# Reading a nanobody interface on a Paenibacillaceae site-specific integrase

The target is a site-specific integrase from Paenibacillaceae, possibly one domain of it. Such enzymes cut and rejoin DNA at particular sequences. The binder is a nanobody of 123 residues.

Target sequence: MTKRCIDDLIDSFTVYLEINRNYSKGTVENYNRTMVRLASWLKETRNITYIEDITANDLQLFLGTLKHPKHTTNTNKRHPKLGTVFAATTRARIISSIKQFFKWAVKQQYLRYDVSQL

Starting nanobody: QVQLQESGGGLVQAGGSLRVSCAASGRTFSNLAMAWFRQAPGKEREFLAAMRRFGATHYGDSVRGRFTISRDYAKNSVDLQLDGLRPEDTAVYYCAAMYFFFSGSPEESVDYWGQGTQVTVSS

Here is the predicted structure of the unmutated complex.
Amino acid sequence: MTKRCIDDLIDSFTVYLEINRNYSKGTVENYNRTMVRLASWLKETRNITYIEDITANDLQLFLGTLKHPKHTTNTNKRHPKLGTVFAATTRARIISSIKQFFKWAVKQQYLRYDVSQL
Amino acid sequence: QVQLQESGGGLVQAGGSLRVSCAASGRTFSNLAMAWFRQAPGKEREFLAAMRRFGATHYGDSVRGRFTISRDYAKNSVDLQLDGLRPEDTAVYYCAAMYFFFSGSPEESVDYWGQGTQVTVSS
């Protein structure tokens, strides 16, 4: 009935990781950055702000944006375009972070099923 | 750039209350975690309270339910309510902003500092 804002849940998830899981600052910050990036993309591109409105297709579309850099030069970048192997490991960490968020949200009963498992 | 403006400091009698406020510049206010610190003469800066980007709060051990961080949506500010003030609460109170708040190292997380506002508690 009451829809839950993705933003509010990101704060709650961040506290959970820091306090209940006792993760390091860098680890918690990386999770938080990933979830903020997803939330911003969902709001701006899909017009989604409630966790219940996220579909598996939305998540797959977001992950697709990580494989296809926009038309920009790679000058001054630390991660050259040949870094497909590097991008793959980064993408895996992003996927894992998103899955952990949805698993946590289901455990907290904010969602009935985990859309990230599809 | 982010600019922080504190207000509400002053002189108050022991046992009294005071509200200090912090406004961040521009529309980026909602993108920042906000925090309050204080520094008494000759002491290290002390973390008091933080509000994460989306509203979750965290308090330092020293305030123990006497201080309350809140957002004033009408003024677009983050406030610290200081209750049960004692002379040892006399300090400069600093507003801080950061892109990511981590409670294990709150001062190391700060990206922007305010100028500070003096709170003096007389006996």
């Amino acid at each position: 009935m009451t829809k839950r804002c993705i933003d509010d849940l990101i704060d709650s998830f961040t506290v959970y990781l820091e306090i209940n899981r006792n993760y390091s600052k860098g680890t918690v910050e990386n999770y938080n950055r990933t979830m903020v990036r997803l939330a911003s993309w969902l709001k701006e591109t899909r017009n989604i702000t409630y966790i219940e409105d996220i579909t598996a297709n939305d998540l797959q579309l977001f992950l697709g944006t990580l494989k296809h850099p926009k038309h920009t030069t790679n000058t001054n970048k630390r991660h050259p375009k040949l870094g497909t192997v590097f991008a793959a490991t980064t993408r895996a960490r992003i996927i894992s972070s998103i899955k952990q968020f949805f698993k946590w949200a289901v455990k907290q009963q904010y969602l009935r099923y985990d859309v990230s498992q599809l | 750039q982010v600019q922080l403006q504190e207000s509400g400091g002053g002189l108050v009698q022991a046992g009294g209350s005071l509200r200090v406020s912090c406004a961040a510049s521009g529309r980026t206010f909602s993108n920042l975690a906000m925090a309050w610190f204080r520094q008494a003469p000759g002491k290290e800066r002390e973390f008091l309270a933080a509000m994460r980007r989306f509203g979750a709060t965290h308090y330092g051990d020293s305030v123990r339910g006497r201080f309350t961080i809140s957002r004033d949506y009408a003024k677009n500010s983050v406030d610290l309510q200081l209750d049960g003030l004692r002379p040892e609460d006399t300090a400069v109170y600093y507003c801080a902003a950061m892109y990511f708040f981590f409670s294990g190292s709150p001062e190391e997380s700060v990206d922007y500092w305010g100028q500070g506002t003096q709170v003096t508690v007389s006996s």

Numbering runs sequentially along each chain as shown, so it is not a standard antibody scheme.

The site on the target is mostly helical. One stretch carries D7, D8, I10, D11, S12, T14, V15, E18 and I19; another carries K25, V28, E29, N32, V36 and A39, with Y23 and S24 in a loop between them. It is rich in acidic residues, with greasy patches and one lysine, K25.

The starting nanobody uses two loops. In CDR2, R52 forms a salt bridge with target E18 and lies against D11 and V15, F54 covers D7, I10, D11 and V36, and the backbones of F54, G55 and A56 hydrogen-bond to D11. In CDR3, F100 meets T14, V28, E29 and N32, F102 meets E18, S24 and K25, and S103 hydrogen-bonds to E18 through both backbone and side chain.

Structures and outcomes here are all computed, not measured: a model predicts each complex, and its confidence in the interface stands in for binding. Each variant is compared with the current lead, at first the starting nanobody.

## F54Y and F102W

Owing to F54Y in CDR2 and F102W in CDR3, the predicted complex stays about as strong as before. Y54 keeps every contact of F54, including the backbone hydrogen bond to target D11. W102 keeps E18, S24 and K25 and adds V28. Both changes preserve an aromatic ring, which probably explains why so little moves. Neither is carried forward.

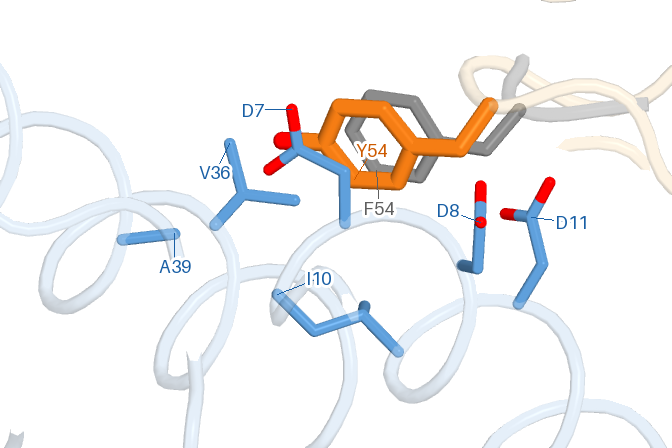
Close-up of F54Y, with the old side chain in gray, the new one in orange and target residues D7, D8, I10, D11, V36 and A39 in blue. The close-ups each come from a single predicted structure, whose polar contacts are dashed; the discussion ignores those that don't recur across predictions.

## G55R and S105I

As a result of G55R in CDR2 and S105I in CDR3, predicted affinity decreases by a large margin. G55 gives a backbone hydrogen bond to target D11, while S105 only grazes K25. The model finds no reliable placement for the variant, so there are no new contacts to read. Arginine's positive charge should suit an acidic site, but its bulk may not fit where glycine sits. The pair cannot be separated, and the lead is unchanged.

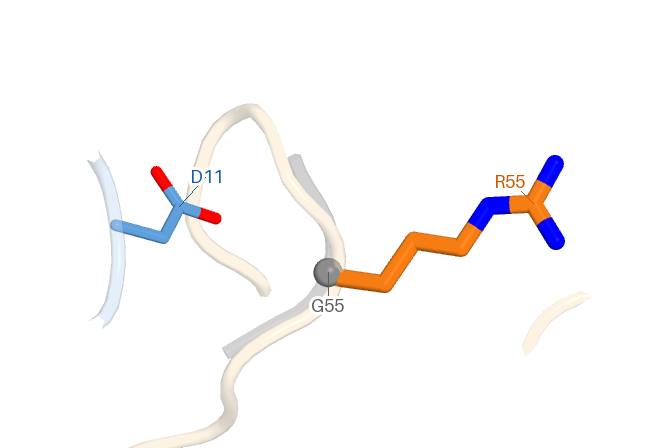
Close-up of G55R, laid onto the earlier design's pose, with target residue D11.

## G104Y

The G104Y variant's affinity probably rises above the current lead. G104, in CDR3, has no side chain and makes only marginal contact with target E18. Y104 lies against both E18 and I19. The likely gain is surface: a large ring that can rest on a greasy isoleucine and still tolerate a polar neighbor. This is a single change, so the predicted improvement belongs to it. Y104 is carried forward.

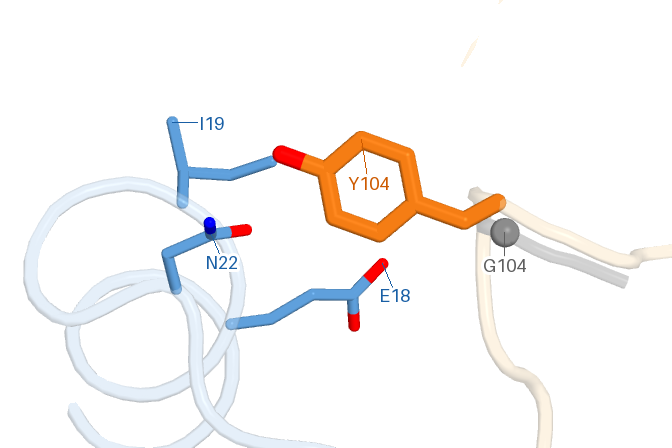
Close-up of G104Y, with target residues E18, I19 and N22.

## F54Y and F100H

Basically, F54Y together with F100H pushes predicted binding sharply downward. In the lead, F54 covers target D7, I10 and D11, and F100 covers T14, V28, E29 and N32. The variant yields no dependable pose. F54Y was tolerated earlier beside a different partner, so suspicion falls on H100, whose more polar ring may suit V28 less well. That remains an inference, since F100H is not tested alone. The lead keeps both phenylalanines.

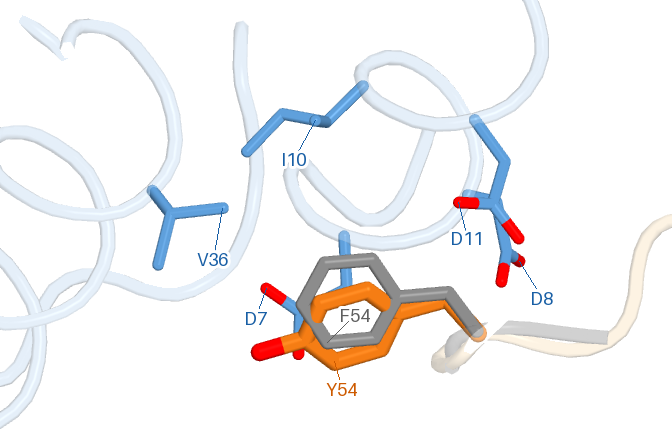
Close-up of F54Y, laid onto the earlier design's pose, with target residues D7, D8, I10, D11 and V36.

## F101T and F102L

Substitution set F101T and F102L; predicted standing against the current lead: far below it. Both residues are in CDR3. F101 makes only slight contact with target E18, whereas F102 spreads over E18, S24 and K25. The model cannot place the variant with confidence. Leucine is greasy but lacks the flat ring that can lie along K25, a plausible part of the loss, though the share due to T101 is unknown. Neither change is kept.

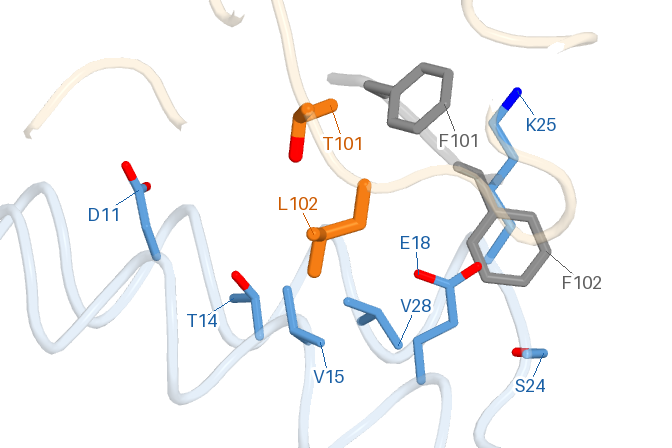
Close-up of F102L and F101T, with target residues D11, T14, V15, E18, S24, K25 and V28.

## F54W, F101Y and E108H

With F54W, F101Y and E108H in place, the binder appears, by prediction, to underperform the current lead badly. F54 is the main contact of the three, set against target D7, I10 and D11; F101 and E108 touch E18 and K25 only lightly. No trustworthy pose emerges. W54 is still aromatic but larger, and may be too big for the space. With three changes at once, that is only a possibility. The lead stands.

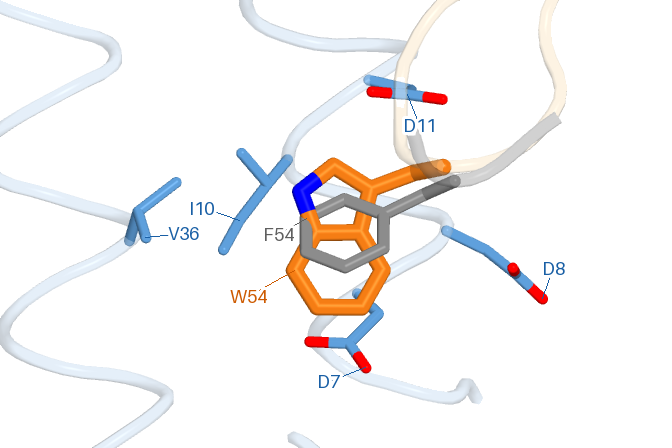
Close-up of F54W, laid onto the earlier design's pose, with target residues D7, D8, I10, D11 and V36.

## S103W

Owing to S103W, the predicted complex weakens greatly. S103, in CDR3, hydrogen-bonds to target E18 twice over, once through its backbone and once through its side chain. The variant has no settled pose. Tryptophan is far bulkier than serine and probably crowds a tight spot beside E18. Because nothing else changes, the predicted loss can be assigned to this position. S103 stays.

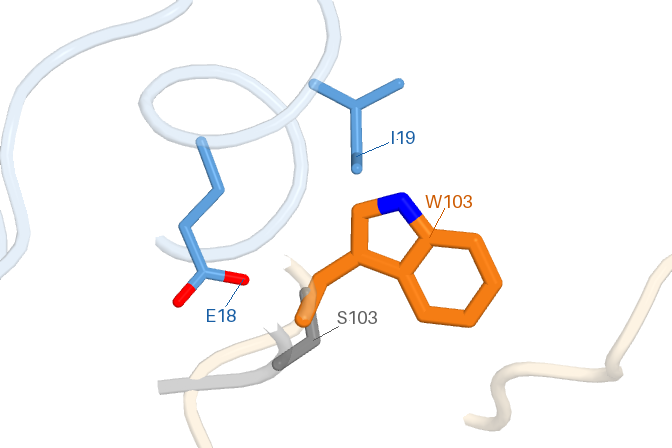
Close-up of S103W, with target residues E18 and I19.

## A56I

As a result of A56I, predicted affinity decreases by a large margin. A56, in CDR2, is small: it rests on target D11 and hydrogen-bonds to it through its backbone. With isoleucine there, the model no longer settles on a pose. Isoleucine branches right beside the backbone, which may crowd this close contact. The change stands alone, so the predicted loss is its own, and the lead keeps A56.

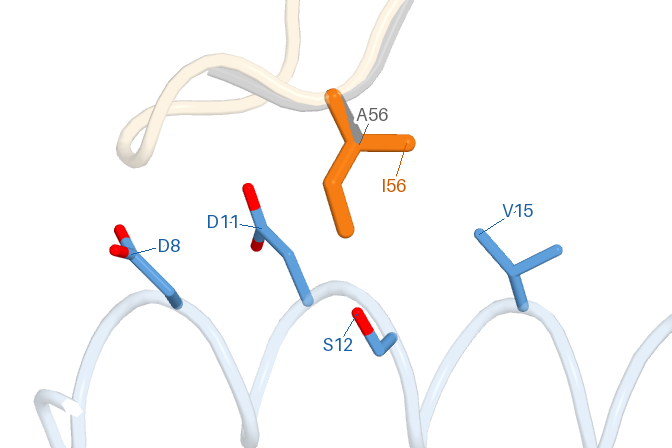
Close-up of A56I, laid onto the earlier design's pose, with target residues D8, D11, S12 and V15.

## A56M and F102W

The affinity of the variant with A56M and F102W probably rises above the current lead. M56 keeps the backbone hydrogen bond to target D11 and extends over S12 and V15. W102 keeps E18, S24 and K25 and adds V28, while R52 gives up its contact with V15. Methionine is long and unbranched, so it may reach V15 without the crowding suspected for isoleucine. F102W gave no predicted gain beside F54Y, but the credit here remains shared. Both changes are carried forward.

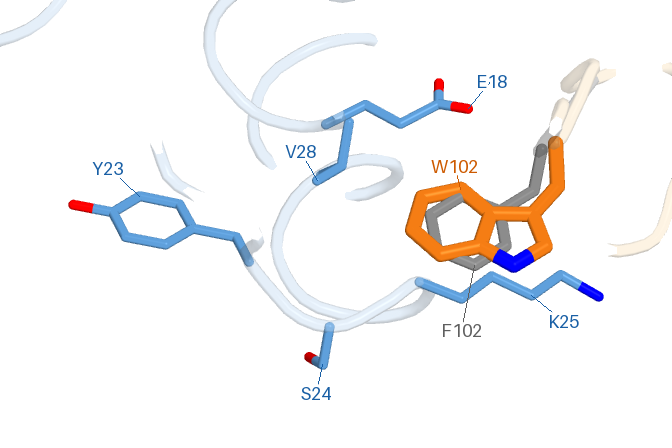
Close-up of F102W, with target residues E18, Y23, S24, K25 and V28.

## R53Y, M56L and W102I

Basically, R53Y, M56L and W102I together push predicted binding sharply downward. In the lead, R53 lies against target V36, M56 covers D11, S12 and V15, and W102 covers E18, S24, K25 and V28. The variant has no reliable pose. Isoleucine at 102 gives up the broad aromatic surface, a likely contributor, but the three effects cannot be told apart. None of the changes is kept.

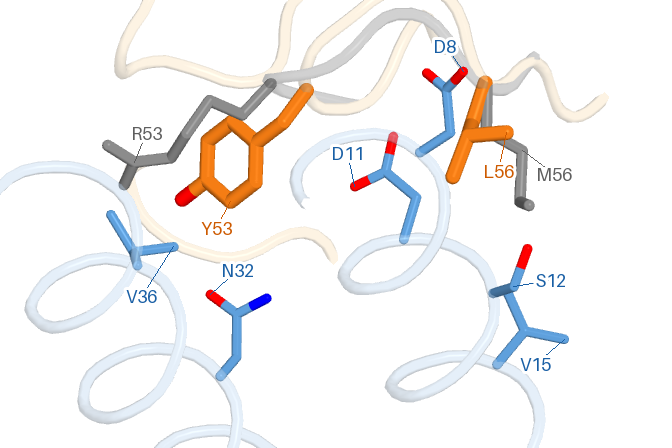
Close-up of M56L and R53Y, laid onto the earlier design's pose, with target residues D8, D11, S12, V15, N32 and V36.

## F100E and Y104M

Substitution set F100E and Y104M; predicted standing against the current lead: far below it. This time the binder shifts to a different pose. F100 had lain against target T14, V28, E29 and N32; E100 instead hydrogen-bonds to S12 and touches V15. Y104 had met E18 and I19, with its side chain hydrogen-bonded to the E18 backbone; M104 merely brushes D8. A negative charge near E29 is probably unwelcome, which may favor the shift. The lead is unchanged.

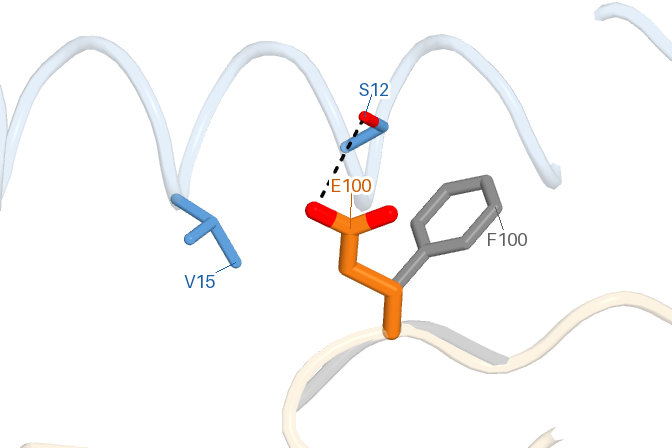
Close-up of F100E, with the old binder laid onto the new pose and target residues S12 and V15.

## G55K, W102T and S109D

With G55K, W102T and S109D in place, the binder appears, by prediction, to underperform the current lead badly. G55 supplies a backbone hydrogen bond to target D11, W102 covers E18, S24, K25 and V28, and S109 sits at the edge of K25. No firm pose results. D109 could in principle attract K25, but T102 is too small to replace tryptophan's surface, which probably costs more. The individual shares stay unresolved, and nothing is carried forward.

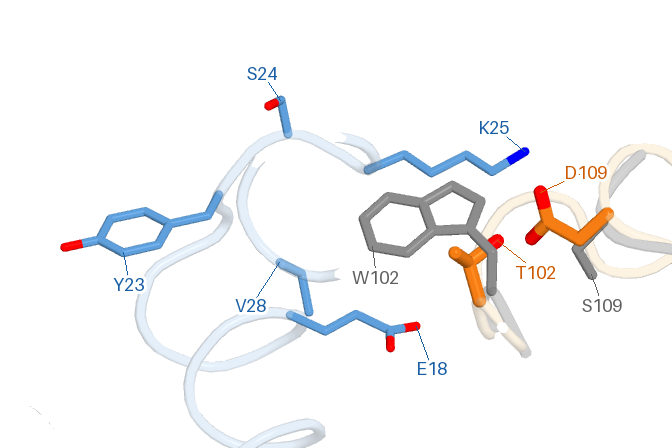
Close-up of W102T and S109D, laid onto the earlier design's pose, with target residues E18, Y23, S24, K25 and V28.

## F100I and Y104F

Owing to F100I and Y104F, the predicted complex stays about as strong as before. I100 keeps target E29 and N32 but loses T14 and V28. F104 still covers E18 and I19; it has no hydroxyl, so the side-chain hydrogen bond goes, though its backbone now bonds to E18. R52 regains V15. Both replacements stay nonpolar and sizable, which probably limits the damage. The lead keeps F100 and Y104.

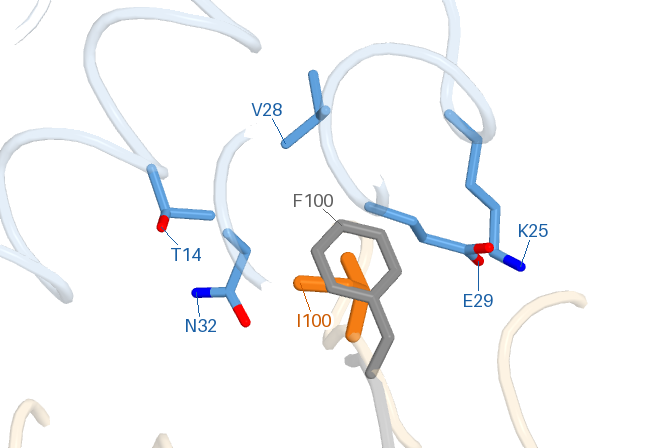
Close-up of F100I, with target residues T14, K25, V28, E29 and N32.

## F54Y, E108R and S109Y

As a result of F54Y, E108R and S109Y, predicted affinity increases. Y54 still covers target D7, I10, D11 and V36, though its backbone hydrogen bond to D11 is no longer seen. R108 finds no lasting partner. Y109 lies against K25, which S109 only grazed, and F100 now reaches K25 too. The larger ring at 109 probably helps by adding surface there, but no variant isolates it. All three changes are carried forward.

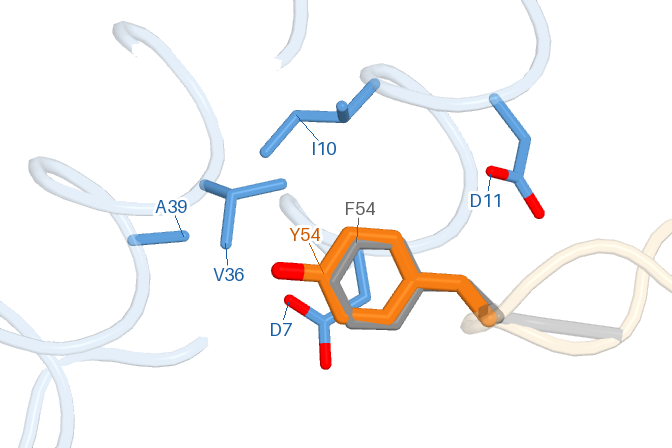
Close-up of F54Y, with target residues D7, I10, D11, V36 and A39.

## Y54I, G55S and Y109V

The affinity of the variant with Y54I, G55S and Y109V probably sinks far below the current lead. I54 holds target D7 and adds D8, but loses I10, D11 and V36. S55 loses its backbone bond to D11, as does M56, and V109 hardly meets K25. R53 gains a salt bridge with D7 while leaving V36. That new charge pairing evidently does not offset the rest in the model; the lost aromatic surface is a likely factor. The lead stands.

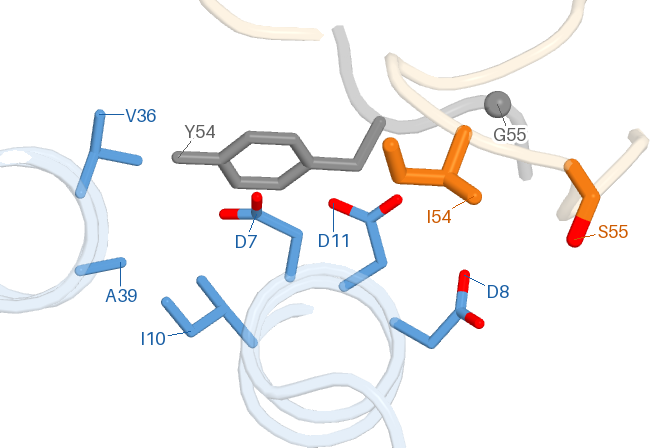
Close-up of Y54I and G55S, with target residues D7, D8, I10, D11, V36 and A39.

## R52F

Basically, R52F pushes predicted binding sharply downward. R52, in CDR2, rests on target D11 and forms a salt bridge with E18. Phenylalanine carries no charge, so it cannot replace that bridge between two acidic residues, and the model finds no dependable pose. As a lone change, it ties the predicted loss to this position. R52 stays.

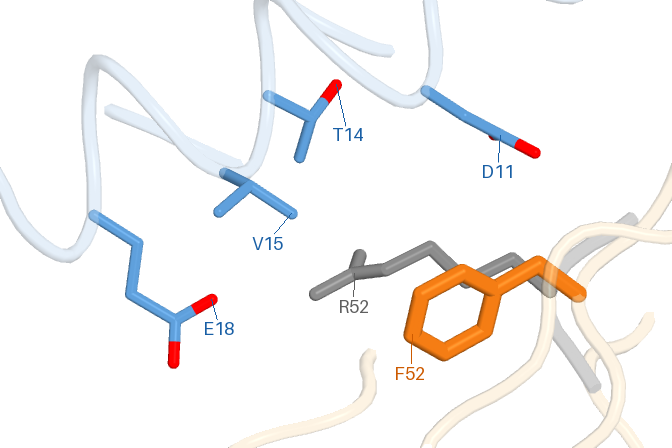
Close-up of R52F, laid onto the earlier design's pose, with target residues D11, T14, V15 and E18.

## Y54L and S103Y

Substitution set Y54L and S103Y; predicted standing against the current lead: plainly below it. L54 keeps target D7, I10 and D11 but loses V36, which R53 also leaves. Y103 retains the backbone hydrogen bond to E18 and gains I19, but loses the side-chain bond to E18. Y104 adds a backbone bond to E18. Leucine offers less surface than tyrosine, a probable part of the loss. Neither change is kept.

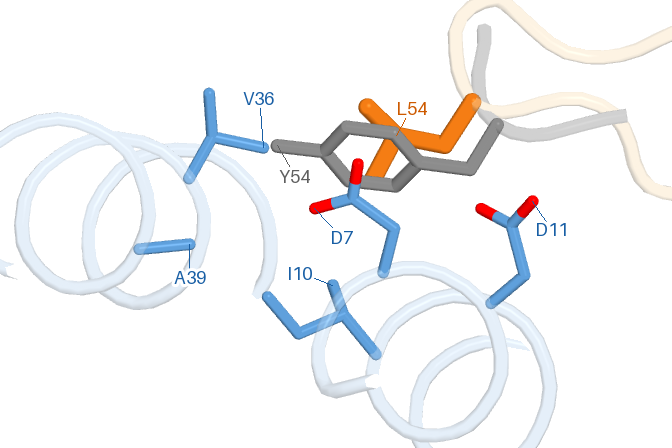
Close-up of Y54L, with target residues D7, I10, D11, V36 and A39.

## The best design

The overall best is the lead that carries F54Y, A56M, F102W, G104Y, E108R and S109Y. It is predicted to be far better than the starting nanobody, with a confidently modelled interface.

Final sequence: QVQLQESGGGLVQAGGSLRVSCAASGRTFSNLAMAWFRQAPGKEREFLAAMRRYGMTHYGDSVRGRFTISRDYAKNSVDLQLDGLRPEDTAVYYCAAMYFFWSYSPERYVDYWGQGTQVTVSS

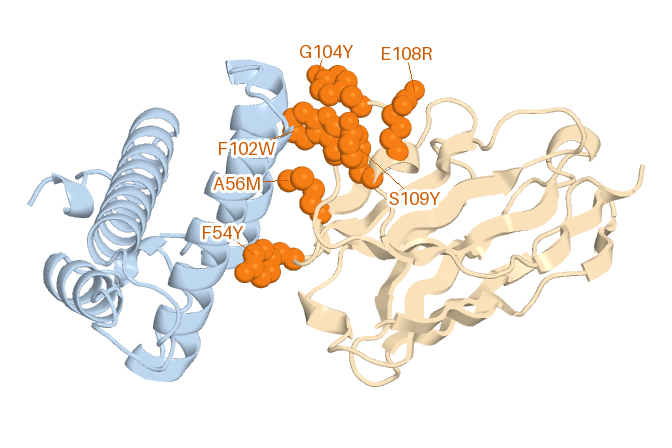
The whole final complex, with the target in pale blue, the binder in pale orange and the side chains that differ from the start as orange spheres.

## What this target wants from a binder

In CDR2, the predictions favor a positive charge at 52, between target D11 and E18. At 54 they favor a phenylalanine or tyrosine over D7, I10, D11 and V36; tryptophan, isoleucine and leucine all appear in losing sets, though never alone. Glycine is the safe choice at 55, since arginine, lysine and serine each accompany a large predicted loss. At 56, alanine works and methionine joins a gain, while isoleucine alone is strongly disfavored.

In CDR3, position 100 favors a nonpolar side chain facing T14, V28, E29 and N32: isoleucine is tolerated, while histidine and glutamate fall in losing pairs. Position 102 favors a broad aromatic over E18, S24 and K25, with leucine, isoleucine and threonine all in losing sets. Serine suits 103, where tryptophan alone is costly. Tyrosine at 104 has the clearest support of any gain, because it was tested alone. Tyrosine at 109 looks useful against K25, but its share is unproven, and R108 shows no steady contact to explain a benefit.

The predictions advise against losing the charge at 52, crowding 55, 56 or 103, and trading the aromatics at 54 and 102 for smaller side chains. Whether any of these designs binds in reality is still unknown.